# Side-chain edits in a minibinder against a relaxase domain

The target is a relaxase/mobilization nuclease domain-containing protein from Gammaproteobacteria, and the sequence used here may be a single domain of it.

Target sequence: MIVKFHARGKGGGSGPVDYLLGRERNREGATVLQGNPEEVRELIDATPFAKKYTSGVLSFTEKELPPGGREKVMASFERVLMPGLEKNQYSILWVEHQDKGRLELNFVIPNMELQTGKRLQPYYDRAD

Its binding site has two adjoining parts. One is a strand running from Met1 to Phe5, followed by a loop. The other is a largely hydrophobic helix face bearing Gly69, Lys72, Val73, Ser76, Phe77 and Val80. Loops carrying Pro66, Tyr123 and Tyr124 border the site.

Starting minibinder, 64 residues: QDEYIMEFEIKIKGDIATIRTKGKKESKYLSDKKLVIIFTSLIEVLNISRKKKGKKPITLNLNN

Predicted structure:
Amino acid sequence: MIVKFHARGKGGGSGPVDYLLGRERNREGATVLQGNPEEVRELIDATPFAKKYTSGVLSFTEKELPPGGREKVMASFERVLMPGLEKNQYSILWVEHQDKGRLELNFVIPNMELQTGKRLQPYYDRAD
Amino acid sequence: QDEYIMEFEIKIKGDIATIRTKGKKESKYLSDKKLVIIFTSLIEVLNISRKKKGKKPITLNLNN
């Protein structure tokens, strides 16, 4: 497994969502696993900060995971990036891409904490 | 246009998993401890299947 965080995140929500799913939401090999693409796009667009979203990919050597395996890995990843937050405090879009026998789990997180409207920085720790 | 600020890899060879850092080295935002947690979750998932098949579990080697 390779974990990559994109350098981008300052543009509007249509950029990452259209890339993952296509403008018409019909990209071949793309499957929404969790979250709502239009909700995530709207939350990103509503974010008043310079960096509006955090995105990246979990890329696997394995073609498949055991039943429930994707969900377990995604849940562990969310706990590491958003420690101490409940599911109603953040939004995340998970999109699976199939790329020539590789499993890719793409994520997009609006940089907004949903209960307060304050900035969320998933991979950034203020204290280290 | 896939520029990355951080890139981390776990490689599994036989029954041994190793962690490697790739790409830019200035990762102030995601500690080695957090990476171990993420990669351990993958190993646990794989080991559930291996246990059912009577295979030796994958172990994580932290000595690079």

The binder's first strand pairs with the target strand through backbone hydrogen bonds, while its first helix lies against the target helix. Each variant is compared with the reference, meaning the best design up to that point. All structures and outcomes here come from computation, and none reflects a measured affinity.

## 1. M6L and F8Y

Together, M6L and F8Y leave predicted affinity about the same. Both positions lie on the binder's first strand and keep their backbone hydrogen bonds. Leu6 gives up the methionine's contacts with target Phe5 and Tyr123, while Tyr8 picks up contact with Phe5. One change may offset the other, and neither edit is kept.

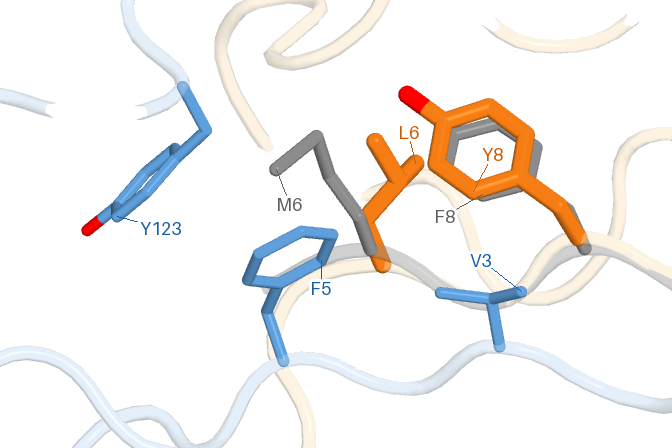
M6L and F8Y beside target Val3, Phe5 and Tyr123, with old side chains in gray, new ones in orange and target residues in blue. Dashes in these pictures mark polar contacts in a single prediction; the text follows the consensus of the predictions, so the two can differ.

## 2. D2E

D2E makes no appreciable difference to predicted binding. Asp2, in the binder's N-terminal loop, only grazes target His6, Arg8 and Tyr19, and the longer glutamate finds no consistent partner. There seems to be little to lose at this position, and the starting design remains the reference.

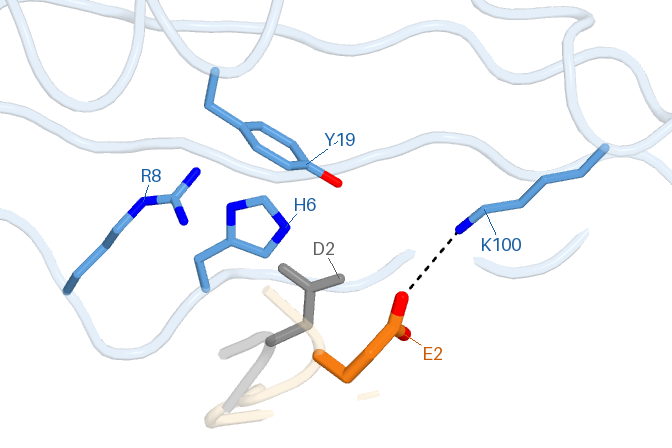
D2E with target His6, Arg8, Tyr19 and Lys100.

## 3. E7D and I37F

The combination of E7D and I37F is predicted to weaken binding. In the reference, Glu7 on the binder strand rests against target Ile2 and Lys4, and Ile37 on the binder helix meets target Val80. The variant cannot be placed reliably on the target, so there are no new contacts to interpret. The shorter acid, the bulkier ring or both could be responsible, and both are dropped.

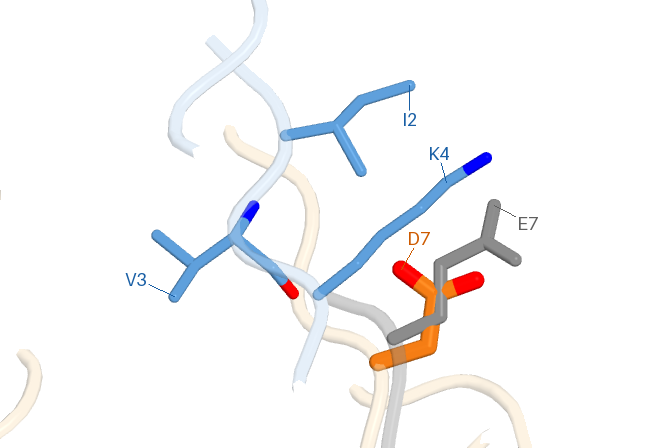
E7D beside target Ile2, Val3 and Lys4.

## 4. F8Y and I38F

F8Y with I38F gives a large predicted gain. On the binder helix, Ile38 touches target Phe77 and Val80, whereas Phe38 also reaches Met1, Val3, Val73 and Ser76, spanning the target's strand and helix. Binder Tyr8 keeps its backbone bond to target Val3 and adds packing against Val3 and Phe5. Elsewhere, binder Ser41 gains a hydrogen bond to target Ser76, although binder Met6 loses its side-chain contacts.

Filling the hydrophobic groove between strand and helix with a ring is an attractive explanation, but neither edit is tested alone, so the credit belongs to the pair. Both enter the new reference.

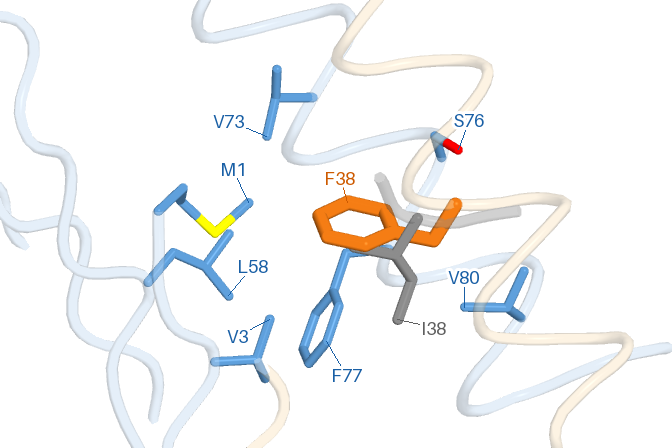
I38F among target Met1, Val3, Leu58, Val73, Ser76, Phe77 and Val80.

## 5. V45N

With V45N, predicted affinity is much lower. Val45 on the binder helix sits against target Pro66, Gly69 and Lys72. Asn45 holds no lasting contact, and the whole binder shifts. A glycine on a helix face leaves a shallow hollow that suits a nonpolar neighbor, and an amide probably cannot recover the cost of shedding its water there. The reference keeps valine.

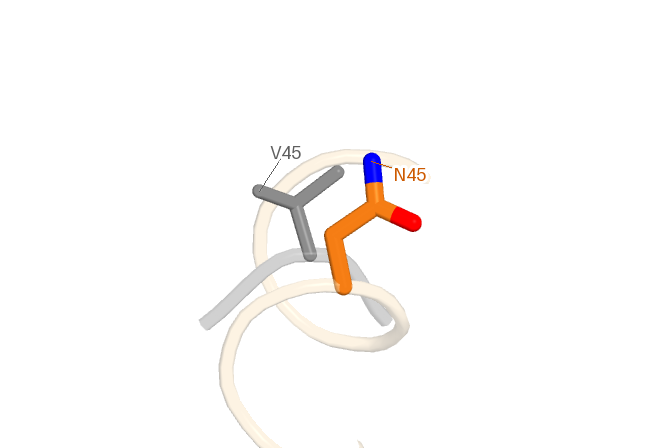
V45N, with the old binder superimposed on the new pose and no target residue near enough to draw.

## 6. I10L

I10L is predicted to strengthen binding. This binder strand position keeps its backbone hydrogen bond to target Met1, yet both its side chain and binder Phe39 lose their packing against that methionine. Farther away, binder Tyr29 gains a hydrogen bond to the backbone of target His6. The local contacts do not explain the gain. Leu10 is carried forward in the reference.

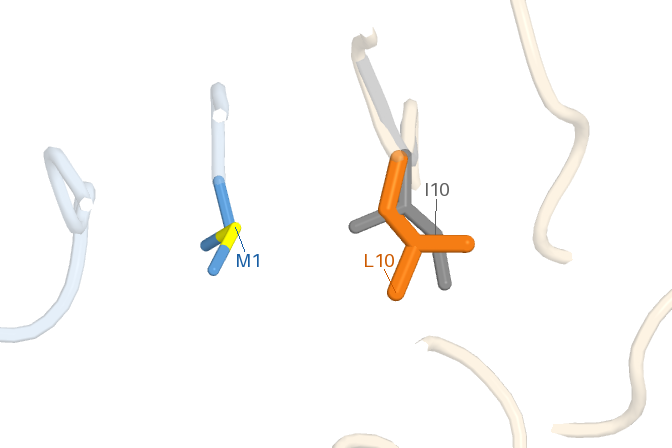
I10L next to target Met1.

## 7. F38M and E44S

A large predicted loss follows from F38M and E44S, both on the binder helix. Met38 retains only target Val3 and Phe77 from the broad patch the ring covers. Ser44 replaces the glutamate's salt bridge to target Lys72 with a hydrogen bond. A less completely filled groove and a missing charge pair could each contribute, and their effects cannot be separated. Neither edit is retained.

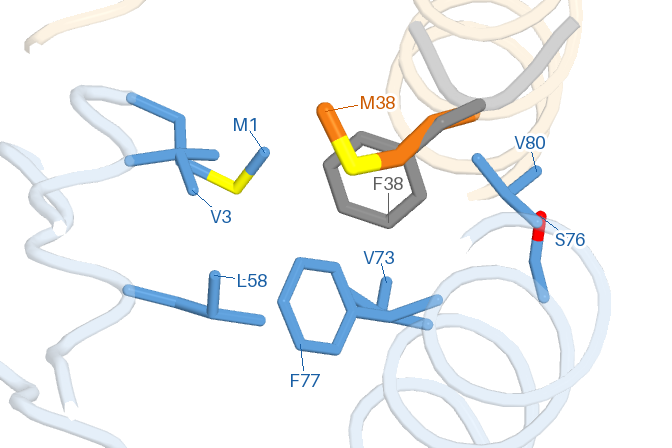
F38M among target Met1, Val3, Leu58, Val73, Ser76, Phe77 and Val80.

## 8. M6D

Predicted affinity is lower with M6D. Binder Asp6 preserves the backbone bond to target Phe5 and even adds contact with that residue, so the contacts alone do not account for the result. Aspartate is a poor strand former, and its charge may be unwelcome beside an aromatic ring. That would fit the tolerance of leucine here in variant 1. Met6 stays.

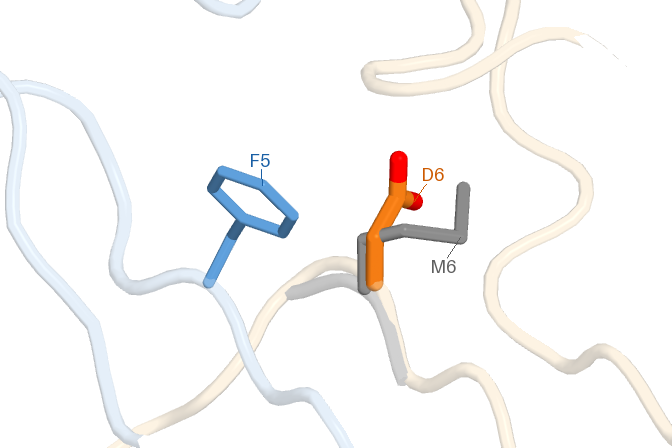
M6D next to target Phe5.

## 9. Y29V and L42N

Y29V and L42N together produce a predicted loss. In the binder loop, Val29 still meets target Phe5 and Tyr123, but lacks the tyrosine's contact with Thr54 and its hydrogen bond to the His6 backbone. On the binder helix, Asn42 touches target Met1 as leucine does, now offering a polar group to a nonpolar partner. Either the smaller loop residue or this mismatch could be costly, and the reference is unchanged.

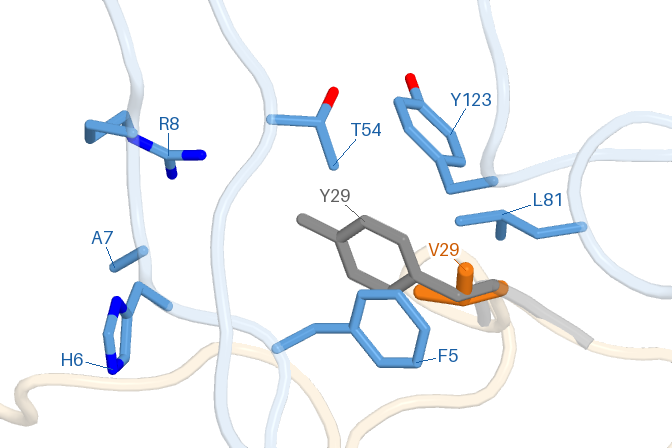
Y29V with surrounding target residues, including Phe5, His6, Thr54 and Tyr123.

## 10. L10G and V45I

Combining L10G with V45I is predicted to weaken binding greatly. The contact changes are modest for so large an effect: binder Gly10 keeps the backbone bond to target Met1, and binder Ile45 keeps target Pro66, Lys72 and Val73 while losing Gly69. Glycine may loosen the binder strand, or isoleucine may fit the shallow hollow poorly. Both remain conjectures, and the pair is set aside.

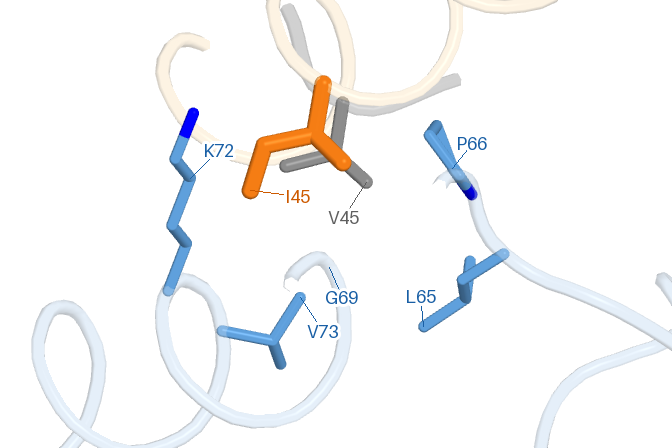
V45I beside target Leu65, Pro66, Gly69, Lys72 and Val73.

## 11. E3H

Predicted affinity holds steady with E3H. This residue in the binder's N-terminal loop bonds to target His6 through its own backbone, which histidine does just as glutamate does. The side chain appears to matter little, and the reference retains Glu3.

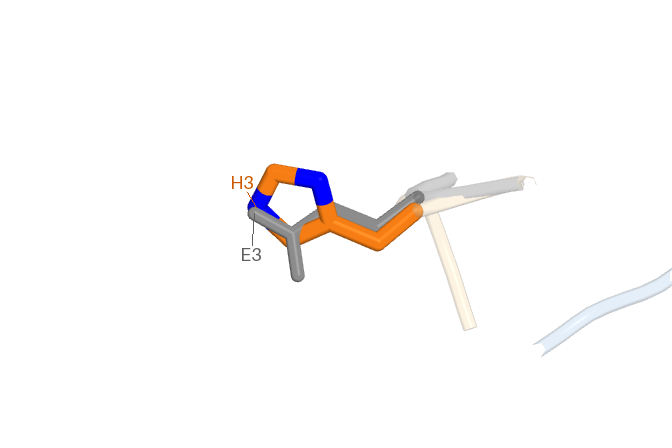
E3H, with no target residue near enough to draw.

## 12. K34I

K34I brings a predicted loss. Lys34 on the binder helix lies against target Val80 and forms a salt bridge with target Asp125. Isoleucine preserves the nonpolar contact but cannot pair with the acid, and binder Leu30 also trades target Val80 and Leu81 for Phe5. The missing charge, the rearranged packing or both probably underlie the result. Lys34 is kept.

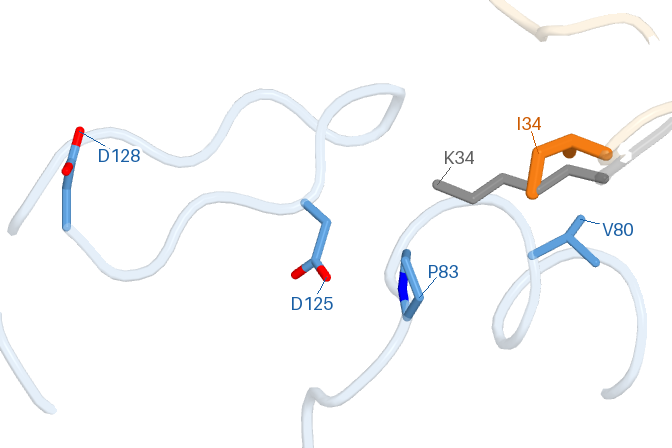
K34I with target Val80, Pro83, Asp125 and Asp128.

## 13. Y29F and L42V

With Y29F and L42V, predicted affinity is higher. Binder Phe29 keeps target Phe5 and Thr54 but loses the Tyr123 contact and the hydrogen bond to His6. In exchange, it touches target Arg8 and forms a backbone-to-backbone bond with target Tyr124. Binder Val42 meets target Val73 as well as Met1, and binder Leu10 and Phe39 both gain packing against Met1.

Variant 9 edits the same positions, and the contrast suggests that a ring at 29, a nonpolar residue at 42, or both are preferred. The two edits join the reference together.

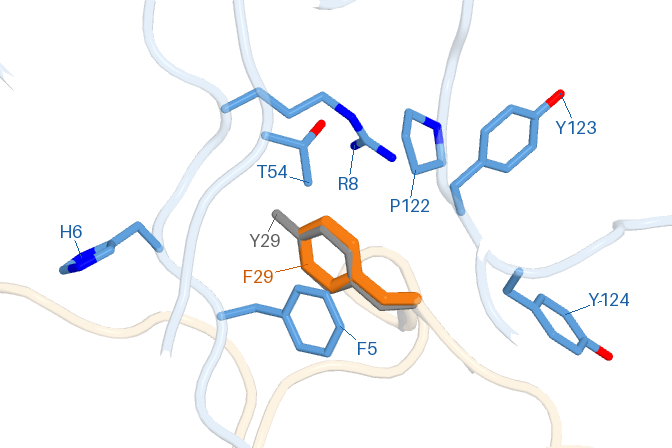
Y29F among target Phe5, His6, Arg8, Thr54, Pro122, Tyr123 and Tyr124.

## 14. L10K

L10K lowers predicted affinity sharply. Binder Leu10 holds target Met1 through both a backbone bond and packing, whereas Lys10 has no stable partner. The binder moves, and its Asp2 now pairs with the backbone of target Phe5, suggesting that the strands have slipped out of register. A charge seems poorly accommodated at this nonpolar end of the pairing, and Leu10 remains.

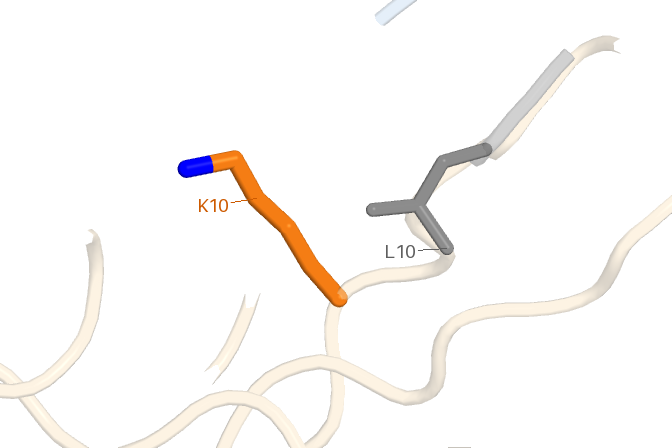
L10K, with the old binder overlaid on the new pose and no target residue within drawing range.

## 15. I37W

I37W is essentially neutral for predicted binding. The tryptophan on the binder helix keeps contact with target Val80 and extends to Ser76 and Arg79, while the hydrogen bond from binder Ser41 to target Ser76 disappears. The added surface may simply balance the lost bond. The reference keeps Ile37.

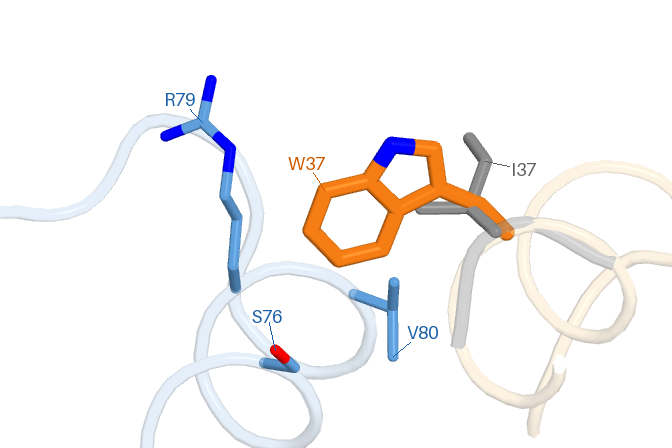
I37W beside target Ser76, Arg79 and Val80.

## 16. D2E

On the current reference, D2E again leaves predicted affinity about where it was. Either acid at binder position 2 merely brushes target His6 and Tyr19, consistent with a residue at the fringe of the interface. The edit is not adopted.

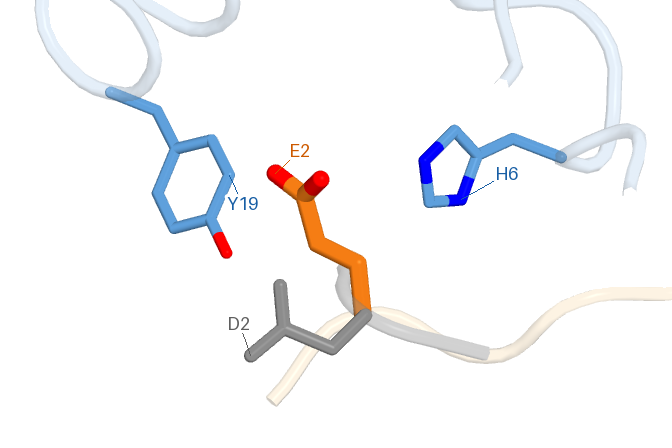
D2E near target His6 and Tyr19.

## 17. Y4F

Y4F yields neither a predicted gain nor a loss. Either ring in this binder loop lies against target Lys4, Phe5, His6 and Val57, which suggests that the hydroxyl adds little. Tyr4 stays in the reference.

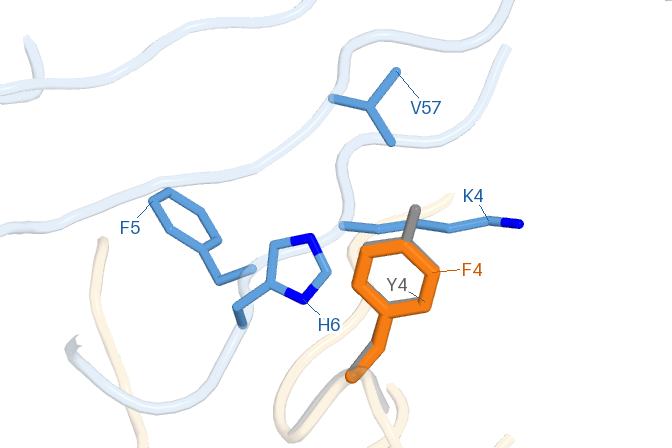
Y4F with target Lys4, Phe5, His6 and Val57.

## 18. K34R

Predicted binding is much the same with K34R. In this reference, binder Lys34 touches target Val80 without the earlier salt bridge, and arginine keeps that contact and adds target Pro83. Taken with K34I, this suggests that a long, positively charged side chain suits the position even without a fixed ion pair. The reference is unchanged.

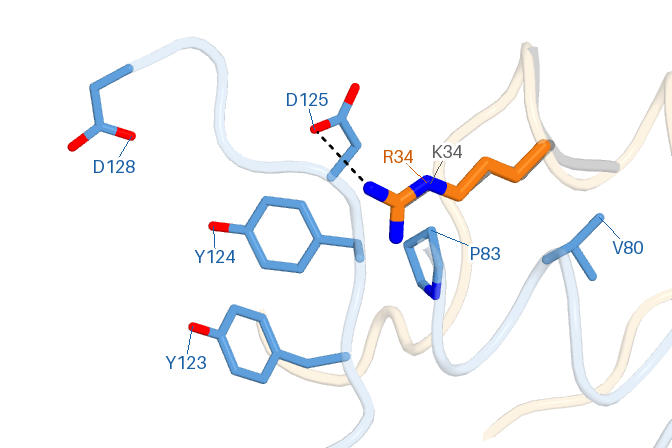
K34R with target Val80, Pro83, Tyr123, Tyr124, Asp125 and Asp128.

## The final design

The best design overall is variant 13, which carries F8Y, I10L, Y29F, I38F and L42V. Its predicted affinity is much higher than that of the start, and its interface is modelled with confidence.

Final sequence: QDEYIMEYELKIKGDIATIRTKGKKESKFLSDKKLVIFFTSVIEVLNISRKKKGKKPITLNLNN

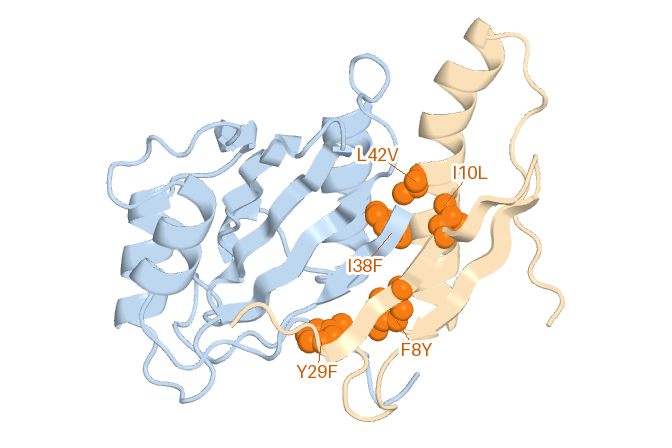
The whole final complex, with the target in pale blue, the binder in pale orange and side chains that differ from the start as orange spheres.

## What this target wants from a binder

The predictions favor a binder strand whose backbone, at positions 5, 6, 8 and 10, pairs with target Phe5, Val3 and Met1. The preferred side chains are nonpolar at 6 and leucine at 10, with an aromatic residue at 8 throughout. In the binder's loops, a ring at 4 covers target Lys4 through His6, and a ring at 29 lies against target Phe5 and Thr54.

On the binder helix, the favored arrangement has phenylalanine at 38 bridging the target's strand and helix, valine at 42 against target Met1 and Val73, and valine at 45 over target Gly69. Around these sit lysine or arginine at 34, serine at 41 bonding to target Ser76, and glutamate at 44 pairing with target Lys72. The preferences at 8, 29, 38, 42 and 44 rest on paired edits and are individually less certain, and position 41 is never varied.

The predictions argue against aspartate at binder position 6, lysine at 10, isoleucine at 34 and asparagine at 45, while the single edits tried at 2, 3, 4 and 37 make little difference. Above all, they favor keeping the strand pairing intact and keeping charges and amides away from the hydrophobic surface beside it.